# Designing a binder against a copper chaperone: a review of single and paired changes

A histidine set among methionines is the most distinctive residue of this site. The target is the copper chaperone PCu(A)C from Sphingomonas, whose family carries copper with side chains of just these kinds.

Target sequence: MMKPCLLALAAVAATSATMAPTGVQVSGWARPTVNGQSSAAAYLVIRNYGPGADRLVSVSSPAANMAGVHRSQISGGVARMRSAGSIVVPAGKMLAMAPGGLHVMLMGLRNPLRTGATLPLTVLFEHGGERQIRLPIQMNAPYDQPHGH

The histidine is His103, with Met81, Met105 and His70 nearby. Around this soft, sulfur-rich patch the target also shows positive charge, at Arg31, Arg80 and Arg82, and a tail containing His147 and His149. The starting design is an 83-residue minibinder. It lays its last strand along target residues 77 to 81, with backbone hydrogen bonds between the two chains, and sets Pro70 against Met81, His103 and Met105.

Starting design: MEVKKGKRYRIRFLLIESDSDAEKAIYVVLEDKDGNPVKAGVLMDINRKTPDIFTLDAKADQTLYLKVDPLSPDEFEVRIRID

Predicted structure:
Amino acid sequence: MMKPCLLALAAVAATSATMAPTGVQVSGWARPTVNGQSSAAAYLVIRNYGPGADRLVSVSSPAANMAGVHRSQISGGVARMRSAGSIVVPAGKMLAMAPGGLHVMLMGLRNPLRTGATLPLTVLFEHGGERQIRLPIQMNAPYDQPHGH
Amino acid sequence: MEVKKGKRYRIRFLLIESDSDAEKAIYVVLEDKDGNPVKAGVLMDINRKTPDIFTLDAKADQTLYLKVDPLSPDEFEVRIRID
Repeated sequence: MMKPCLLALAAVAATSATMAPTGVQVSGWARPTVNGQSSAAAYLVIRNYGPGADRLVSVSSPAANMAGVHRSQISGGVARMRSAGSIVVPAGKMLAMAPGGLHVMLMGLRNPLRTGATLPLTVLFEHGGERQIRLPIQMNAPYDQPHGH
Repeated sequence: MEVKKGKRYRIRFLLIESDSDAEKAIYVVLEDKDGNPVKAGVLMDINRKTPDIFTLDAKADQTLYLKVDPLSPDEFEVRIRID
């Protein structure tokens, strides 16, 4: 009779202690206005930590009559300005707006946008829901923001 | 665009296609390879008749990247010429 008795030790599995960010997270910046202008640009960074793709449904601000996403593209000596179509951020991906690409256009500003203040935005995602954020108003992108070269 | 230290560059913007006859507003900036503006960007009101001009006096040999953003809600096209 063969009798090797092997006690199975239960291995204590170390659980991951660090919680990763979840869902869709939004940051960015807005440019100040000049000379009584009632329109301005803002540039969002959208990080999708969720398990599926998500879609930007709308952008609004109490500071403006309207807000929407627009796109520019230069090819063959022509800049083409288009309303952005569906803005989709795949699972685990980031979408960064920057001058010369995508931006939020704010129209009918109630007050000038001044450097050092913040711009309130409401951003709605199809699956991720609503985000209420405050963007810094400044001449250039924050140092830690992506740029598009 | 490649620029040479000490040269002046004029970039002309002319409205060529649009959904409407209204003037259009654009924001224009030149950036270096790291995404930093080489001078303050400008807002321009453009039309079909007279080009608006952005001028750069280059302070270094480098490659610059022209960025043009609309500030009008319409869809439109702008011709860009550099001389």

The structures and binding effects below are all computed, not measured, and whether any of these designs really binds is unknown. Each candidate is compared with the template, meaning the best design so far; the starting design is the first template.

## Val78Tyr

Val78 sits in the binder's last strand, where its backbone hydrogen-bonds to the backbone of the target's Ala79. The change replaces a small aliphatic side chain with a large aromatic one.

In the modelled complex, Val78Tyr renders the binder far less sticky toward the target, so the template stays as it was. The model finds no placement for the tyrosine that it trusts, so there are no new contacts to interpret. The likely reason is size: tyrosine is much bulkier than valine.

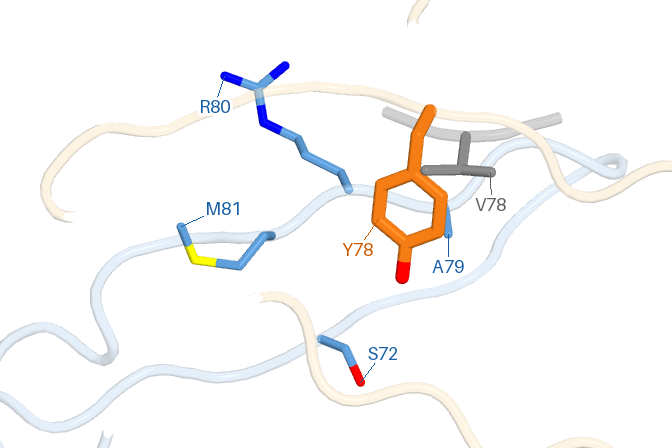
Close-up of Val78Tyr, with the old side chain in gray, the new one in orange and the target's Ser72, Ala79, Arg80 and Met81 in blue. These views use one predicted model apiece and draw its polar contacts as dashes; the text goes by what most predictions agree on, which may be fewer bonds.

## Phe76Leu

Two residues earlier in the same strand, Phe76 rests on the target's Met81 and shares a backbone hydrogen bond with it. The change keeps the side chain hydrophobic but removes the aromatic ring.

Calculations indicate that Phe76Leu disfavors complex formation with the target, and the template is kept. Leu76 still covers Met81, and its backbone gains a hydrogen bond to Arg82. Elsewhere, Pro70 loses its backbone hydrogen bond to His103 and Leu71 its packing on Ala40. Leucine's smaller, non-aromatic surface may suit Met81 less well.

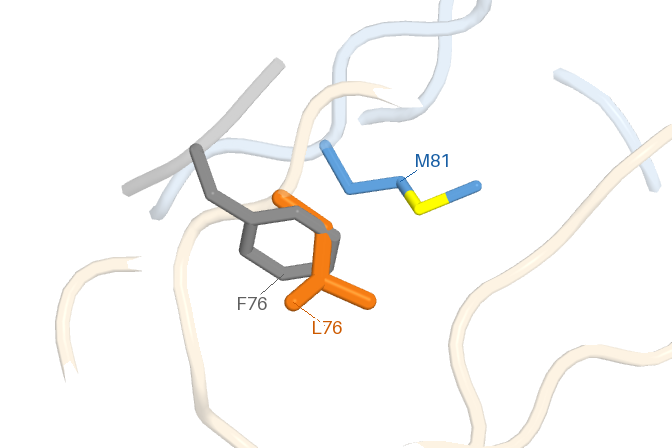
Close-up of Phe76Leu beside the target's Met81.

## Glu75Leu

Glu75 lies in the loop just before the last strand. It rests against the target's Arg82, and its side chain hydrogen-bonds to the backbone of Ser83. The change puts a hydrophobic side chain there.

Mutant: Glu75Leu; predicted classification: strongly affinity-reducing. The template does not change. Leu75 touches both Arg82 and Ser83, but the hydrogen bond is gone, as are Pro37's packing on Asn140 and Pro70's backbone hydrogen bond to His103. The probable reason is polarity, since leucine cannot replace the lost side-chain hydrogen bond.

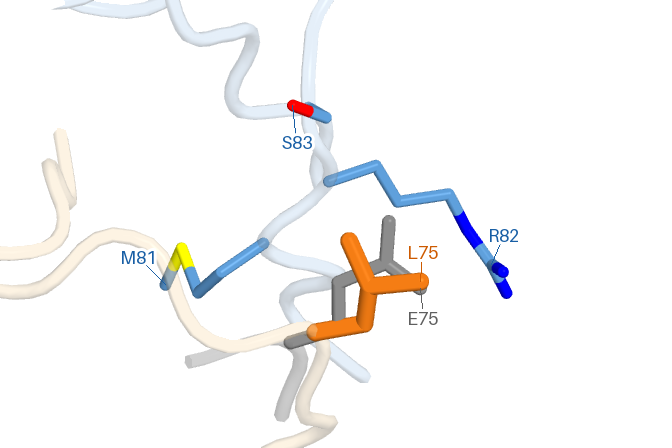
Close-up of Glu75Leu with the target's Met81, Arg82 and Ser83.

## Ile80Met

Ile80, near the end of the last strand, packs on the target's Ile74 and Ala79, and its backbone pairs with that of Gly77. The change swaps a branched side chain for a longer, unbranched one.

Let's talk about Ile80Met: it is predicted to hurt binding to the target, and the template carries on unchanged. Met80 keeps the backbone pairing and reaches more of the target, adding Gly77 and Val78 to its neighbors. Leu66 loses its packing on Ile74, but the contacts as a whole do not explain the result.

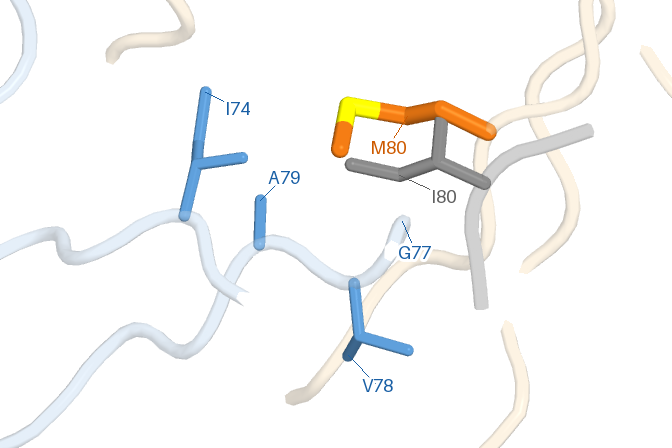
Close-up of Ile80Met with the target's Ile74, Gly77, Val78 and Ala79.

## Glu31Arg

Glu31 is in the binder's third strand and packs on the target's His149. The change reverses its charge.

Introducing Glu31Arg is predicted to lower binding to the target sharply, so the template remains in place. The new arginine sits close to the target's own Arg31. Three hydrogen bonds to His149 disappear, from the backbones of Asp32 and Gly35 and from Lys67. Repulsion between like charges is the likely reason.

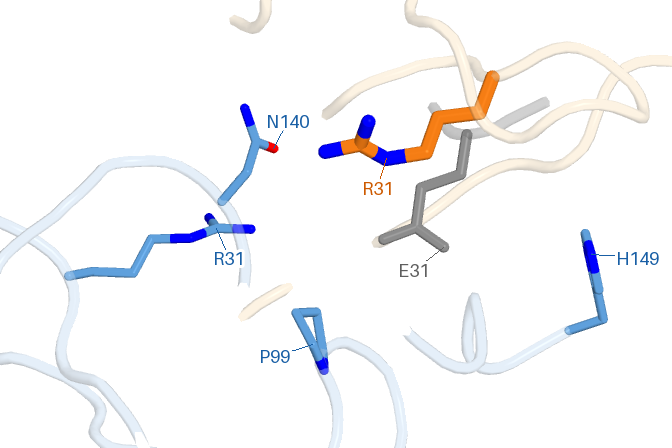
Close-up of Glu31Arg with the target's Arg31, Pro99, Asn140 and His149.

## Glu77Asp

Glu77, in the last strand, packs on the target's Val78 and Arg80 and forms salt bridges with Arg80 and Arg82. The change keeps the negative charge on a side chain one carbon shorter.

Variant Glu77Asp, predicted target affinity versus the template: higher. It becomes the new template. Asp77 retains the salt bridge with Arg82 and the packing on Val78, but gives up its contacts with Arg80. Gly35 and Leu66 each lose a contact as well. The charge facing Arg82 survives, yet a shorter contact list does not explain a gain.

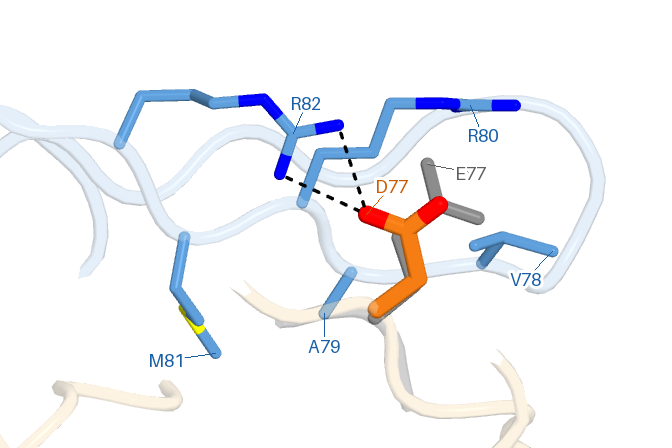
Close-up of Glu77Asp with the target's Val78, Ala79, Arg80, Met81 and Arg82.

## Gly35Pro/Glu75Pro

This candidate makes two loop changes at once. Gly35 only grazes the target's His147 and His149, while Glu75 packs on Arg82 and hydrogen-bonds to the backbone of Ser83. Both become proline.

In the modelled complex, Gly35Pro/Glu75Pro renders the binder far less sticky toward the target, and the template stands. Pro35 now grazes Asn140 instead. Pro75 still packs on Arg82 but loses the hydrogen bond to Ser83, which proline's nonpolar side chain cannot make. That loss may contribute, but the pair was not separated, so neither change can be held responsible alone.

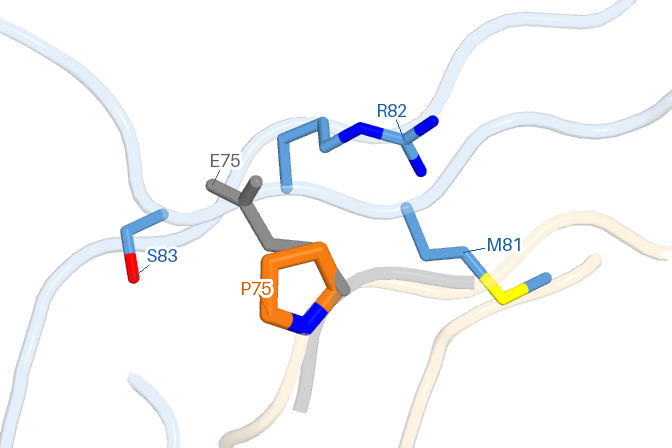
Close-up of Glu75Pro with the target's Met81, Arg82 and Ser83.

## Asp74Glu

Asp74, in the same loop, makes only slight contact with the target's Met81. The change lengthens the acid by one carbon.

Calculations indicate that Asp74Glu is about neutral toward complex formation with the target, and the template is retained. Glu74 touches Met81 as lightly as before, though Lys67 loses a hydrogen bond to the backbone of Pro99. With the charge unchanged and so little contact at stake, a small effect is unsurprising.

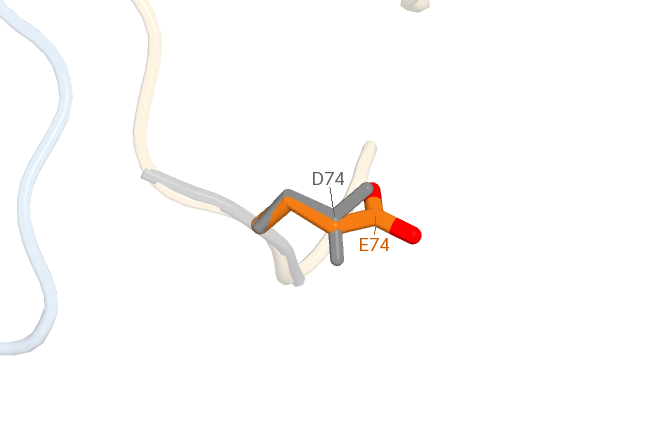
Close-up of Asp74Glu, where no target residue is close enough to be drawn.

## Asn36Arg/Pro70Ala

Two changes come together again. Asn36, in a loop, hydrogen-bonds to the target's Asn140 and becomes a positively charged arginine. Pro70 packs on Met81, His103 and Met105, with a backbone hydrogen bond to His103, and becomes the smaller alanine.

Mutant: Asn36Arg/Pro70Ala; predicted classification: affinity-enhancing. Both changes enter the template. Arg36 only skims Asn140 and Tyr143. Ala70 keeps Met81 and the backbone hydrogen bond but no longer packs on His103 or Met105. The contacts shrink, so they do not explain the improvement, nor can it be assigned to either change.

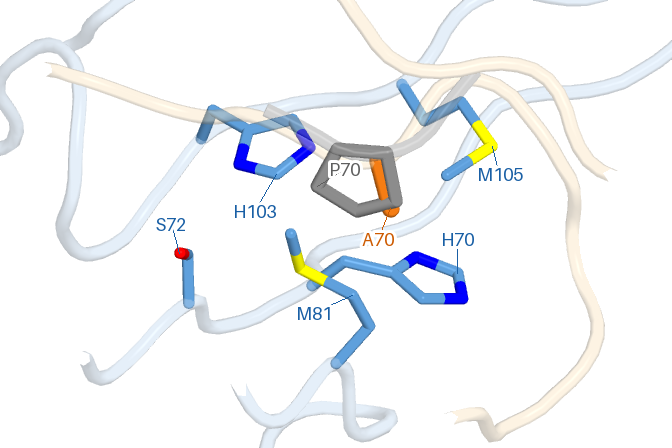
Close-up of Pro70Ala with the target's His70, Ser72, Met81, His103 and Met105.

## Glu31Gln/Pro73Met

This pair returns to Glu31, which packs on the target's His149, and makes it neutral. It also replaces Pro73, a loop residue that packs on Met107 and has a backbone hydrogen bond to His70, with methionine.

Let's talk about Glu31Gln/Pro73Met: the prediction is that it hurts binding to the target, and the template is not updated. Met73 gathers Met66, Met105 and Met107 around it, while Gln31 merely brushes Pro99. Contacts to His149 are lost, although Asp69 gains a salt bridge with the target's Arg31. Losing the negative charge at position 31 may matter, but the pair leaves this unresolved.

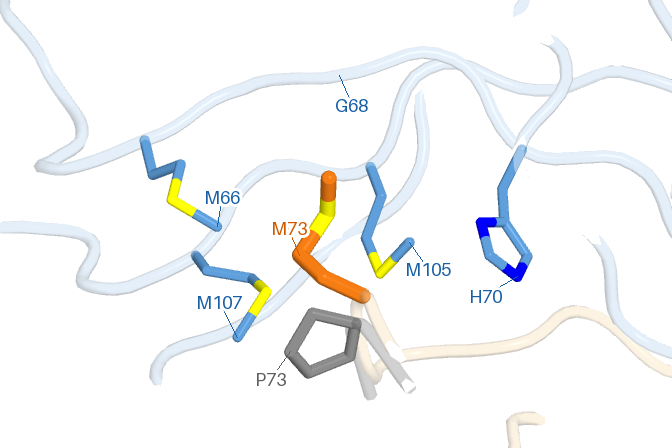
Close-up of Pro73Met with the target's Met66, Gly68, His70, Met105 and Met107.

## Glu75Asn

Glu75 still packs on Arg82 and hydrogen-bonds to the backbone of Ser83. This change removes its charge but keeps a polar side chain.

Introducing Glu75Asn is predicted to leave binding to the target about the same, so the template holds. Asn75 preserves both contacts. Its polarity is probably what counts, as the hydrogen bond persists without the charge.

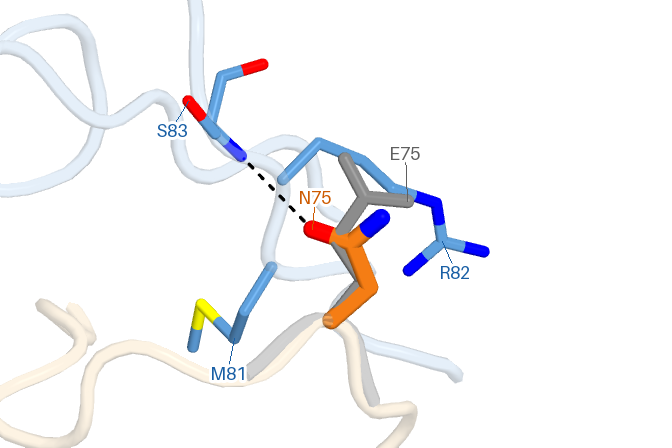
Close-up of Glu75Asn with the target's Met81, Arg82 and Ser83.

## Tyr65Phe

Tyr65, in the sixth strand, packs on the target's His149. The change removes only its hydroxyl group.

Variant Tyr65Phe, predicted target affinity versus the template: similar. The template is left alone. Phe65 still packs on His149, and Glu31 picks up a hydrogen bond to the same histidine. The aromatic ring, common to both residues, likely supplies most of what this position offers.

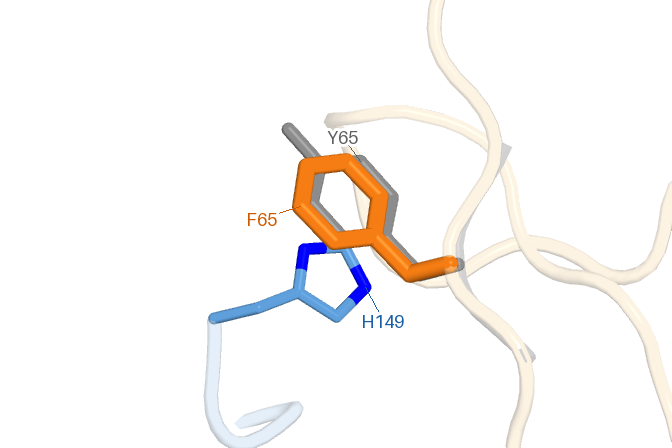
Close-up of Tyr65Phe beside the target's His149.

## Glu31Lys

Here Glu31, again packed on His149, becomes a positively charged lysine.

In the modelled complex, Glu31Lys renders the binder far less sticky toward the target, and the template persists. Lys31 has only a glancing contact with Pro99. Asp32's backbone hydrogen bond to His149 and Tyr65's packing on it are both lost. A positive charge is probably a poor match for a region that includes the target's Arg31.

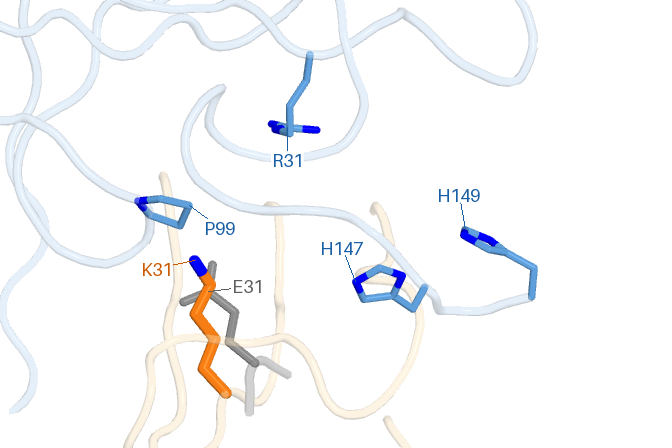
Close-up of Glu31Lys with the target's Arg31, Pro99, His147 and His149.

## Tyr27Leu

Tyr27, in the third strand, packs on the target's Arg31 and hydrogen-bonds to it. The change gives up the ring and the hydroxyl for a smaller aliphatic side chain.

Calculations indicate that Tyr27Leu favors complex formation with the target, and it joins the template. Leu27 still packs on Arg31, without the hydrogen bond. Val68 gains packing on Ala79 and Asp77 on Arg80, while Leu43 leaves Gln37. These modest shifts do not clearly explain the gain.

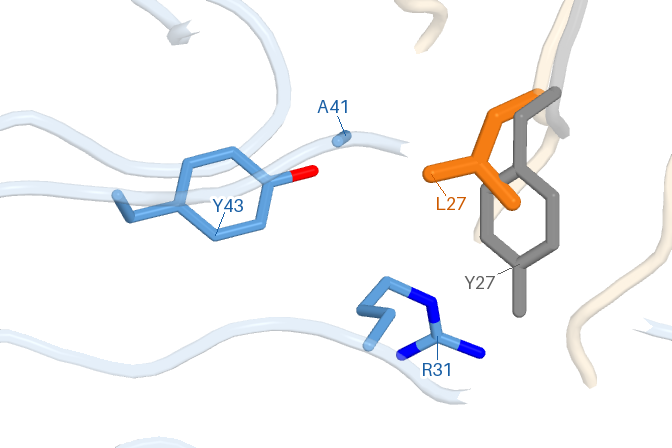
Close-up of Tyr27Leu with the target's Arg31, Ala41 and Tyr43.

## Asp61Thr

Asp61 lies in a loop with no steady contact to the target. The change replaces its charge with a neutral polar group.

Mutant: Asp61Thr; predicted classification: about affinity-neutral. The template is unaltered. Thr61 makes no steady contact either, which probably explains the small effect.

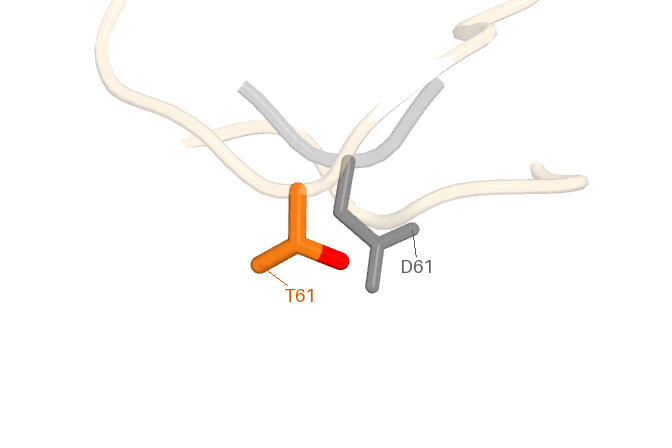
Close-up of Asp61Thr, where no target residue is close enough to be drawn.

## Lys33Ser

Lys33 is a loop residue that also lacks a steady partner on the target. The change removes a long, positively charged side chain.

Let's talk about Lys33Ser: it is predicted to leave binding to the target much as it was, so the template goes forward without it. Ser33 gains no steady contact, and with none lost, little change is expected.

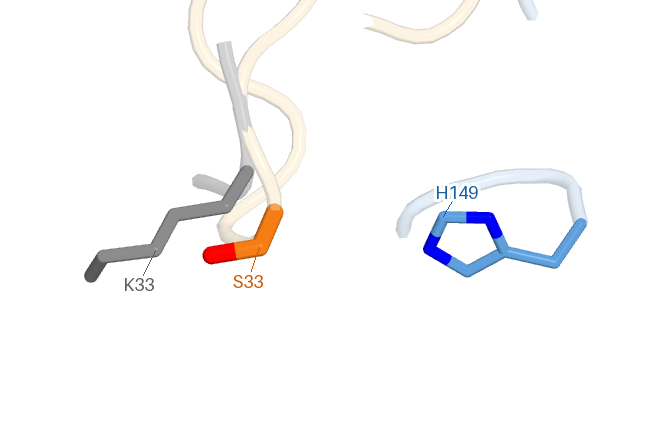
Close-up of Lys33Ser near the target's His149.

## The final design

The overall best candidate carries Tyr27Leu, Asn36Arg, Pro70Ala and Glu77Asp. It is predicted to bind far better than the starting design, through an interface the model places with confidence.

Final design: MEVKKGKRYRIRFLLIESDSDAEKAILVVLEDKDGRPVKAGVLMDINRKTPDIFTLDAKADQTLYLKVDALSPDEFDVRIRID

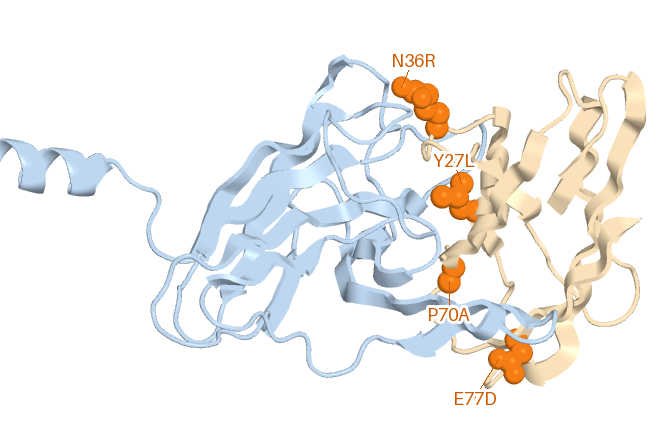
The whole final complex, target in pale blue and binder in pale orange, with the side chains that differ from the start shown as orange spheres.

## What this target wants from a binder

The predictions favor a last strand that keeps its backbone pairing with target residues 77 to 81. Within it, they favor phenylalanine over leucine at 76, valine over bulky tyrosine at 78 and isoleucine over methionine at 80. At 77, facing Arg82, they favor aspartate over glutamate.

Just before that strand, position 75 wants a polar side chain that can hydrogen-bond to the backbone of Ser83. Glutamate and asparagine serve about equally; leucine fares far worse, as does proline, though proline was tried only alongside Gly35Pro.

Position 31 calls for an acid. Arginine and lysine are both predicted to be strongly harmful near the target's Arg31, and glutamine was worse in a pair with Pro73Met. At 27, leucine is preferred to tyrosine. Position 65 accepts either tyrosine or phenylalanine against His149.

Beside the histidine and methionines, alanine at 70 is favored together with arginine at 36, but their separate contributions are unknown. Asp69, which bonds to Tyr43 and Ser72 in the final model, and Val68, which packs on Ile74, Ala79 and Met81, look central but were never varied.

Positions 33, 61 and 74 tolerated the changes tried, so they offer freedom rather than affinity. Extra contacts are not a reliable guide here: Ile80Met added some and was predicted worse, while Glu77Asp lost some and was predicted better.